Mutating a minibinder against a Sagittula DUF6795 protein

The target is a DUF6795 domain-containing protein from Sagittula.

Target sequence: MPFRLLARVALAALILIDAETAMARADEYLCSPMSGQLVDADGAPVPDTPVRRAWYWRGKRGEDSTVTDDSGHFSFGAVPPKRGLFEMIPAREAVTQDFYADLPDGAFQFLYLSTRGLTLNAETDGRPFNVRCAIGVEPHADDIHFGTCTLIE

Starting binder sequence: QPRKITFKEIMAFKDILFDMVDSIPEAFKEPVGTAVLDFLYDVSGSNDVLETVEEAYVNILEVIDDVGEPGAEEVKEKLKKAFEQLLKVLQ

Structure prediction before any mutation:
């Protein structure tokens, strides 16, 4: 009795473990999709301004850019990891992201993020990545990590 | 006294460490670059920046040795120089 039952339970457990592993697929993100609003020191929108997002992962770099609209809004799409043979090796994943506004008098960095893991919205602890960021103000530590941004609900 | 890292300091750390990773042999870029990002995560949340820097130096030396490729001593020398610059940033 005990042996036959134990063997069946062990086999069922192995099958369940394999099924959970095979079904546990999630999209991976170096950068989550995000949106933001750029404002000046008085809180007024900053329109028609180039914004750049730079990322770093496993010794690799990338960058994309967009432009704020009339209300100072901008957005970036997701960036997935591109995995070759070396990137298939397991590692404790981390990514940095840097956001710049290209102002007439030079680039201003308004956000720095350091995140662990490649899950959606890891940058914001699972909250939607939607921020308001100020140019021309002194950056703060410990807002959204480092910069002039606050999370918008 | 233990303290948190500032925005200017973390930006300088990032620039110094990414330049160091750019300068090392290809076989070391992925494992050292990954360990650098892990350190940047840890230091950004740390209440004792100096202790975290010292611990990261020891950890990344082990990562370099674990690669198992020629050139480890060159990489360790570049790591040492980079971490000396980090300490100057913290002054």
């Amino acid at each position: 009795m005990p042996f036959r039952l134990l063997a069946r339970v062990a086999l069922a457990a192995l099958i369940l473990i394999d099924a959970e592993t095979a079904m546990a697929r999630a999209d991976e993100y170096l950068c989550s999709p995000m949106s933001g609003q750029l404002v000046d020191a008085d809180g007024a929108p900053v329109p028609d301004t180039p914004v750049r997002r730079a990322w770093y992962w496993r010794g690799k770099r990338g960058e994309d850019s967009t432009v704020t609209d009339d209300s100072g809004h901008f957005s970036f799409g997701a960036v997935p990891p591109k995995r070759g043979l070396f990137e298939m090796i397991p590692a404790r994943e981390a990514v940095t992201q840097d956001f710049y506004a290209d102002l007439p008098d030079g680039a201003f960095q308004f956000l720095y993020l350091s995140t662990r893991g490649l899950t959606l919205n890891a940058e914001t602890d699972g909250r939607p990545f939607n921020v308001r960021c100020a140019i021309g103000v002194e950056p703060h530590a410990d807002d959204i990590h480092f910069g002039t941004c606050t999370l918008i609900e | 006294q233990p303290r948190k890292i500032t925005f200017k300091e973390i930006m300088a750390f990032k620039d110094i460490l990414f330049d160091m990773v750019d300068s090392i042999p290809e076989a070391f870029k992925e494992p050292v670059g990954t360990a650098v990002l892990d350190f940047l995560y840890d230091v950004s949340g740390s209440n004792d920046v100096l202790e975290t820097v010292e611990e990261a130096y020891v950890n990344i030396l082990e990562v370099i040795d674990d690669v198992g490729e020629p050139g480890a001593e060159e990489v360790k020398e570049k790591l040492k120089k980079a971490f000396e610059q980090l300490l100057k940033v913290l002054q």

All structures and binding effects here are computed estimates that only experiments could confirm.

1. Q: What is the predicted net effect on binding when the starting binder, our first reference, receives p.Phe18Tyr? A: Essentially none, so the reference stays. Phe18, in the binder's first helix, rests against target Tyr56 and Thr96. Tyrosine keeps the Tyr56 contact and hydrogen-bonds to Thr96, while binder Phe7 loses touch with target Gln109. The added hydroxyl seems to fit, but may only trade packing for a polar contact of similar value.

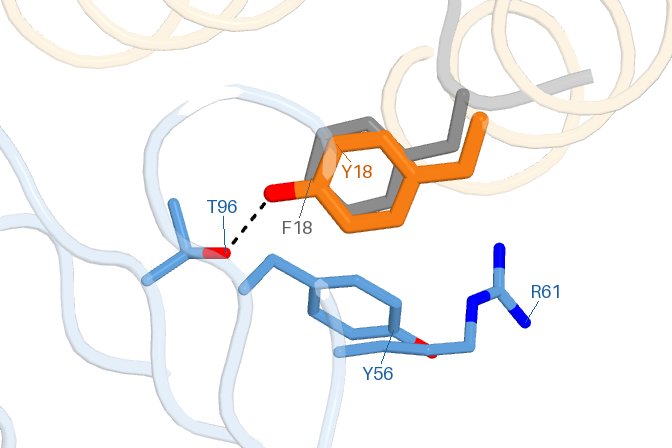
The p.Phe18Tyr site, with the old side chain gray, the new one orange, and target Tyr56, Arg61 and Thr96 blue. Dashes in these pictures mark polar contacts in a single prediction; only those that persist from model to model count as bonds in the text.

2. Q: Is p.Phe7Val + p.Ile10Phe worth synthesizing if the goal is tighter binding? A: No, it is predicted to bind far worse. In the first helix, Phe7 spans target Gln109, Pro139, Phe146 and Gly147, whereas the shorter valine reaches only Ala141 and Phe146. Phe10 keeps isoleucine's partners, target Tyr112 and Phe146, but binder Tyr41 loses its backbone hydrogen bond to target Ser114. Either lost coverage or added bulk could be responsible.

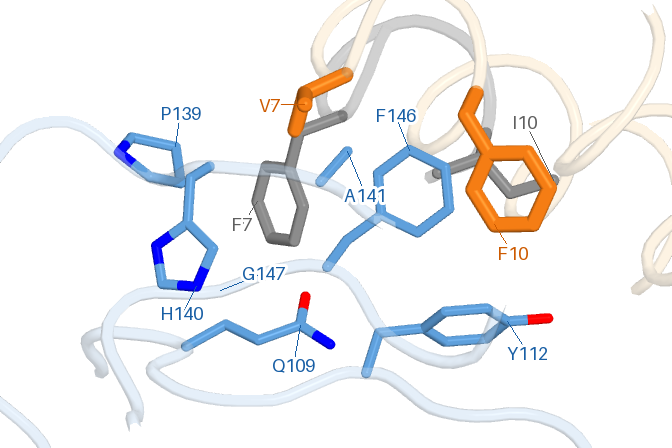
The p.Phe7Val + p.Ile10Phe sites, with target residues including Gln109, Tyr112, Pro139 and Phe146.

3. Q: True or false: p.Ile10Lys + p.Ser44Gly would boost the binder's predicted affinity. A: False; it falls sharply. Lys10 still lies against target Tyr112 and Phe146, but brings a charge to an aromatic patch. In the second helix, Gly44 gives up serine's contact with Phe146 and only grazes target Asp143. Binder Phe7 sheds contacts and the Tyr41 bond to target Ser114 disappears, which a new salt bridge from binder Asp19 to target Arg61 evidently cannot offset. The two mutations' effects are not separable.

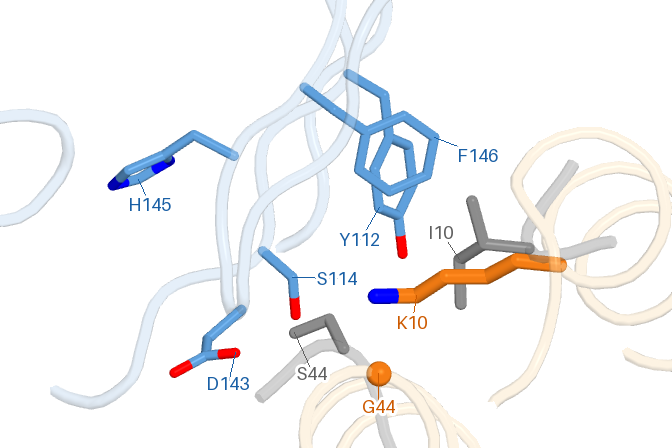
The p.Ile10Lys + p.Ser44Gly sites, with target residues including Tyr112, Asp143 and Phe146.

4. Q: Does p.Glu30Gly improve complementarity at the interface? A: Yes, modelled binding improves, and this candidate becomes the reference. Glu30, in the second helix, leans on the target's loop residue Arg58 and forms a salt bridge with it, while glycine hardly reaches it. The contacts do not explain the gain. Perhaps an exposed charge pair is worth little, and removing the side chain lets the helix settle differently.

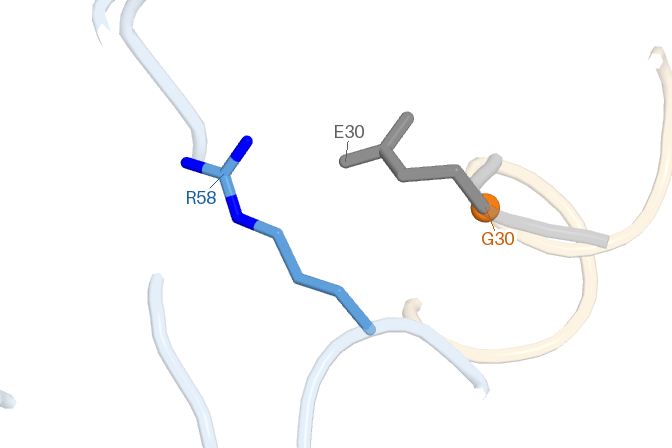
The p.Glu30Gly site beside target Arg58.

5. Q: What is the net effect of adding p.Phe18Tyr to this new reference? A: No clear change in predicted binding, so it is not kept. Tyrosine again keeps target Tyr56 and replaces packing against Thr96 with a hydrogen bond, this time also touching Arg61. Binder Leu37 picks up target Val95, but binder Phe7 slips off target Tyr112 and Gly147. The gains and losses may simply cancel.

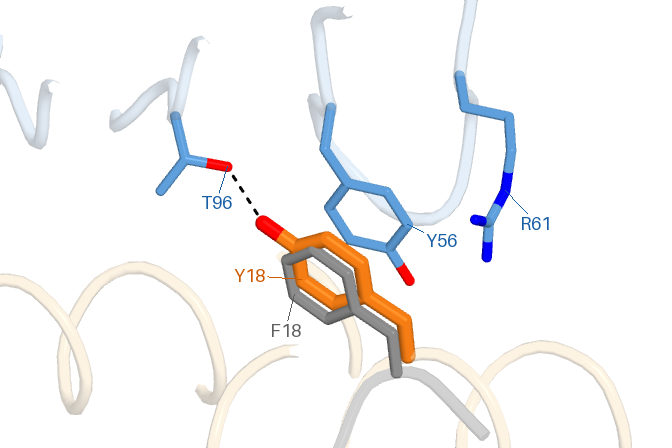
The p.Phe18Tyr site, with target Tyr56, Arg61 and Thr96.

6. Q: Is p.Phe7Val alone worth making for tighter binding? A: No, it is expected to bind worse. The reference's Phe7 covers target Gln109, Tyr112, Pro139, Phe146 and Gly147. Valine retains Pro139 and Phe146 and finds His140 and Ala141, but abandons the rest. Even with binder Val21 now meeting target Tyr56, a small branched side chain appears to be a poor substitute for the broad ring.

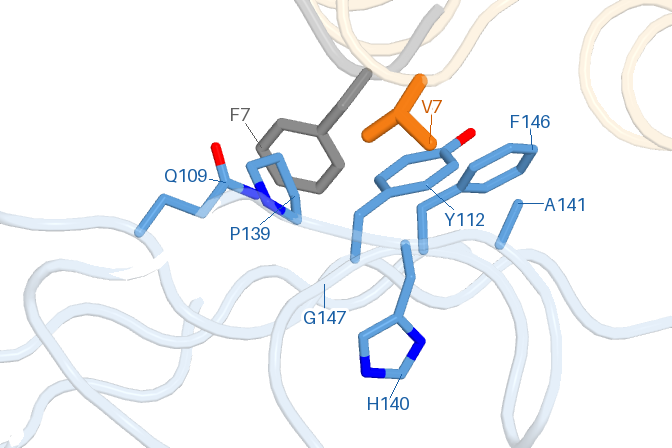
The p.Phe7Val site, with target residues including Gln109, Tyr112, Pro139 and Phe146.

7. Q: True or false: p.Lys29Leu would raise affinity for the target. A: False; predicted affinity goes down. Lysine and leucine at this second-helix position both merely brush target Arg58 and Gly59, so the contacts offer no explanation. One possibility is that this peripheral site suits a water-loving side chain better than a greasy one with nothing to bury itself against.

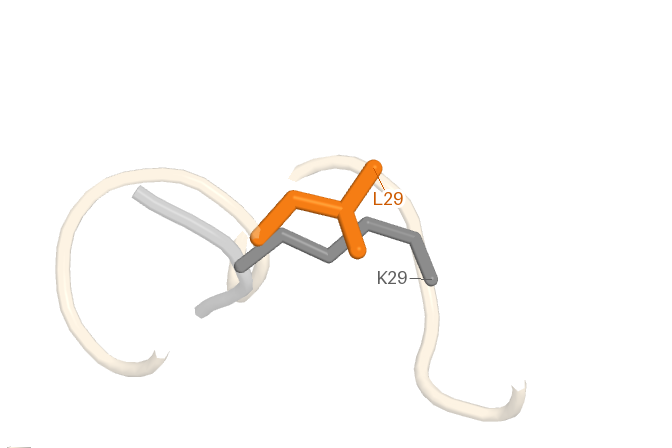
The p.Lys29Leu site, with no target residue near enough to be drawn.

8. Q: Does p.Ile5Val + p.Ile10Trp improve the fit to the target? A: No, computed binding worsens greatly. Ile5, in the binder's opening loop, has no lasting target contact in the reference, and valine only skims target Ile144. Trp10 keeps target Tyr112 and adds Ile144. Binder Phe18 and Leu37 gain contacts too, but binder Phe7 loses target Gln109 and Gly147, and binder Lys14 no longer nestles against target Asp98. The bulky indole may displace its neighbours, though the valine's share is unknown.

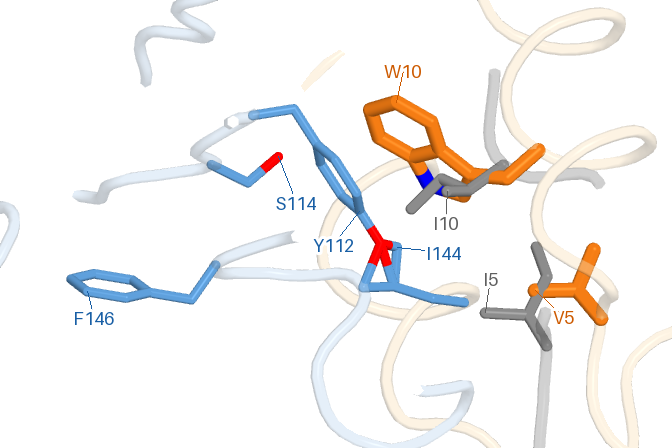
The p.Ile5Val + p.Ile10Trp sites, with target Tyr112, Ser114, Ile144 and Phe146.

9. Q: What is the net effect on binding of p.Tyr41Arg? A: A large predicted loss. Tyr41, in the second helix, lies along the target strand carrying Ser114, Thr115 and Arg116, with a backbone hydrogen bond to Ser114. Arginine also bonds to the Ser114 backbone, but loses Thr115 and puts its positive charge close to Arg116. Repulsion and the missing flat ring are likely causes, and binder Phe7 also loses some of its packing.

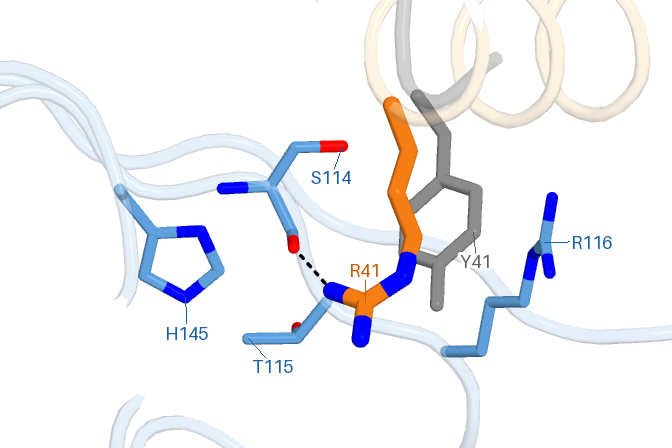
The p.Tyr41Arg site, with target Ser114, Thr115, Arg116 and His145.

10. Q: Would p.Phe7Val + p.Met11Lys be worth synthesizing as a tighter binder? A: No, the prediction is for much weaker binding. Val7 holds only target Phe146 out of the ring's wide footprint. One helical turn along, Met11 sits against target Tyr112, whereas lysine leaves it and scarcely reaches Gln109. Binder Lys14 also loses packing against target Asp98. The drop exceeds that from p.Phe7Val alone on the same reference, suggesting that replacing the nonpolar methionine with a charge adds to the damage.

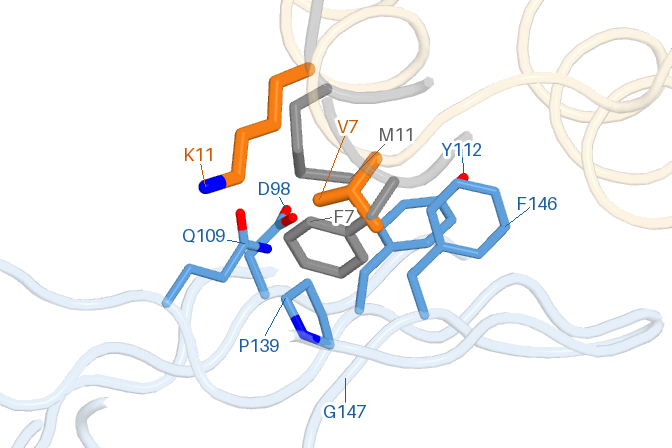
The p.Phe7Val + p.Met11Lys sites, with target residues including Asp98, Gln109, Tyr112 and Phe146.

11. Q: True or false: p.Ile5Pro would increase the binder's affinity. A: True, modelled affinity rises, and the mutation joins p.Glu30Gly in the reference. Neither residue makes a persistent target contact, and binder Phe7 actually loses target Tyr112 and Gly147, so the contacts do not account for this. Proline restricts backbone motion and might steady the loop leading into the first helix.

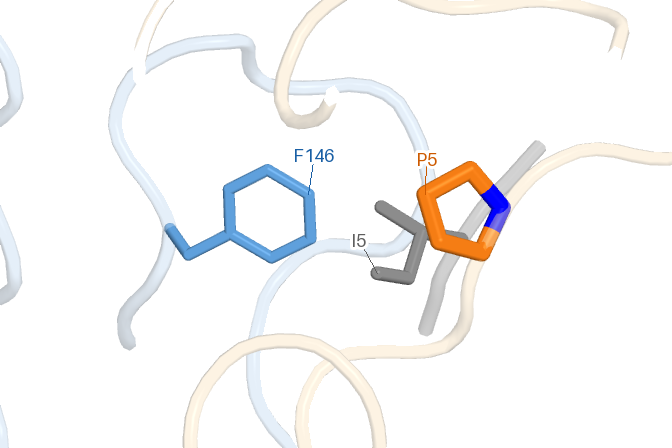
The p.Ile5Pro site, with target Phe146.

12. Q: Does p.Phe18Tyr + p.Gly33Ala improve complementarity with the target? A: Yes, predicted binding improves, and both mutations enter the reference. Tyr18 keeps phenylalanine's contact with target Tyr56 and adds the hydrogen bond to Thr96. In the second helix, Gly33 is only faintly in touch with target Tyr56 and Gly59, while alanine's methyl group settles against Tyr56 and Arg58. Binder Lys14 loses packing against target Asp98 and Tyr112. Tyrosine alone was neutral in earlier references, so a gap-filling, helix-favoring alanine is a plausible contributor, but it is never tested by itself.

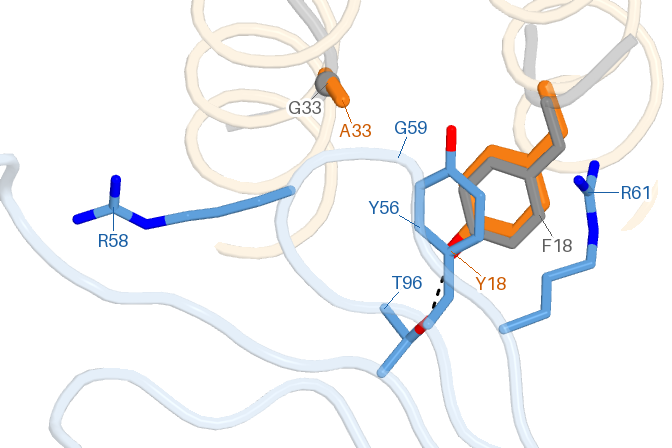
The p.Phe18Tyr + p.Gly33Ala sites, with target residues including Tyr56, Arg58 and Thr96.

13. Q: What is the net effect of introducing p.Lys14Arg + p.Leu37Asn? A: Computed binding is about level, and the reference stands. In the first helix, Arg14 preserves lysine's salt bridge to target Asp98. Leu37, in the second, fits against target Tyr56, Trp57, Ala94 and Thr96. Asparagine keeps only the Ala94 packing, but hydrogen-bonds to the backbones of Tyr56 and Ala94. Satisfying those strand backbone groups may repay the lost nonpolar contact.

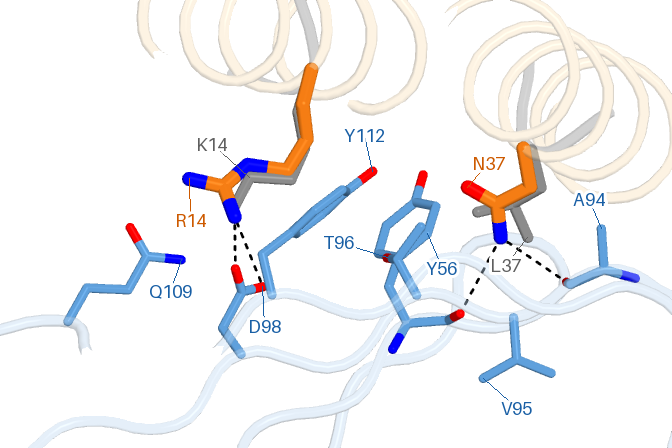
The p.Lys14Arg + p.Leu37Asn sites, with target residues including Tyr56, Ala94, Thr96 and Asp98.

14. Q: Is p.Lys14Arg by itself worth synthesizing for tighter binding? A: Probably not; predicted binding looks unchanged, so lysine stays. Arginine maintains the salt bridge and lies more snugly against target Asp98, while binder Phe7 touches target Gln109. Either positive side chain seems to serve. This also suggests that Asn37 in the previous candidate is roughly neutral.

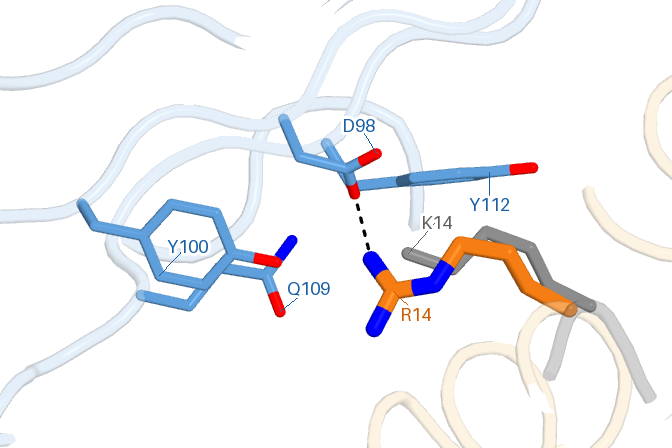
The p.Lys14Arg site, with target Asp98, Tyr100, Gln109 and Tyr112.

15. Q: True or false: p.Tyr18Trp would strengthen binding to the target. A: False; expected affinity drops steeply. Tryptophan still meets target Tyr56 but loses the hydrogen bond to Thr96, and binder Ala33 comes away from target Tyr56 and Arg58. Binder Lys14 and Leu40 gain contacts, evidently without compensating. Since phenylalanine does well without that hydrogen bond, the likelier problem is a larger ring disturbing the fit around Tyr56.

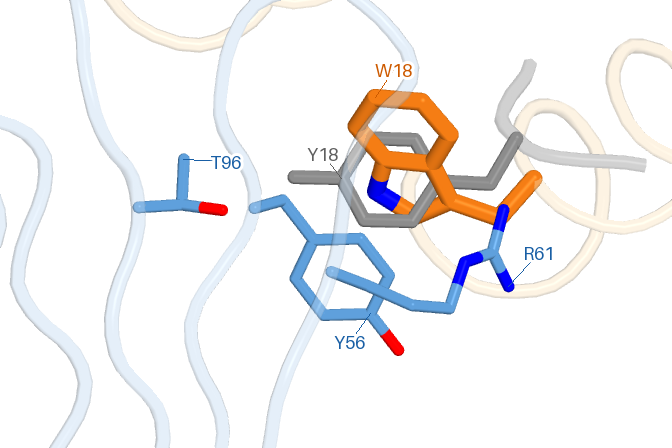
The p.Tyr18Trp site, with target Tyr56, Arg61 and Thr96.

The best design is candidate 12, carrying p.Ile5Pro + p.Phe18Tyr + p.Glu30Gly + p.Gly33Ala. It is predicted to bind far better than the starting binder, with a confidently modelled interface.

Final binder sequence: QPRKPTFKEIMAFKDILYDMVDSIPEAFKGPVATAVLDFLYDVSGSNDVLETVEEAYVNILEVIDDVGEPGAEEVKEKLKKAFEQLLKVLQ

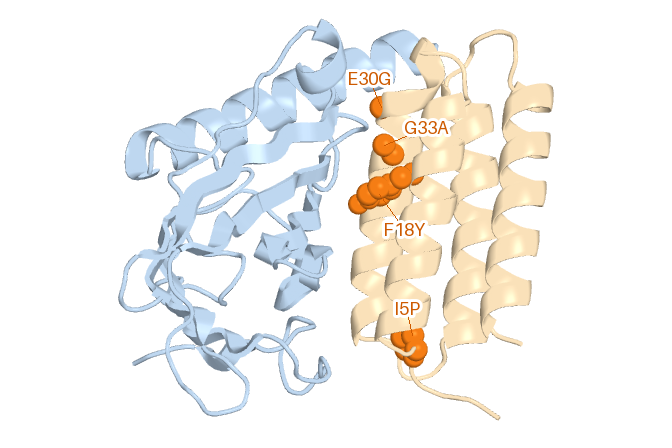
The final complex, with the target pale blue, the binder pale orange, and side chains that differ from the start as orange spheres.

So what does this target want? On the binder's first helix, the predictions favor a nonpolar cluster of Phe7, Ile10 and Met11 around target Tyr112, with the ring also reaching Pro139. Position 14 suits lysine or arginine opposite target Asp98, and position 18 suits phenylalanine or tyrosine against target Tyr56.

On the second helix, they favor Tyr41 along target Ser114 to Arg116, glycine over glutamate at 30, and Ala33 in combination with Tyr18. Position 37 appears to accept either leucine's packing or asparagine's backbone hydrogen bonds. The final model also retains salt bridges from binder Asp22 to target Arg61, Asp38 to Arg92 and Arg116, and Asp42 to Arg116, though none of these aspartates is mutated. Away from the contact surface, proline is preferred at binder position 5.

The predictions argue against valine at binder position 7, tryptophan at 18, leucine at 29 and arginine at 41, beside the target's own Arg116. Bulky or charged replacements at 10, lysine at 11 and glycine at 44 also look risky, although each appears only alongside another mutation.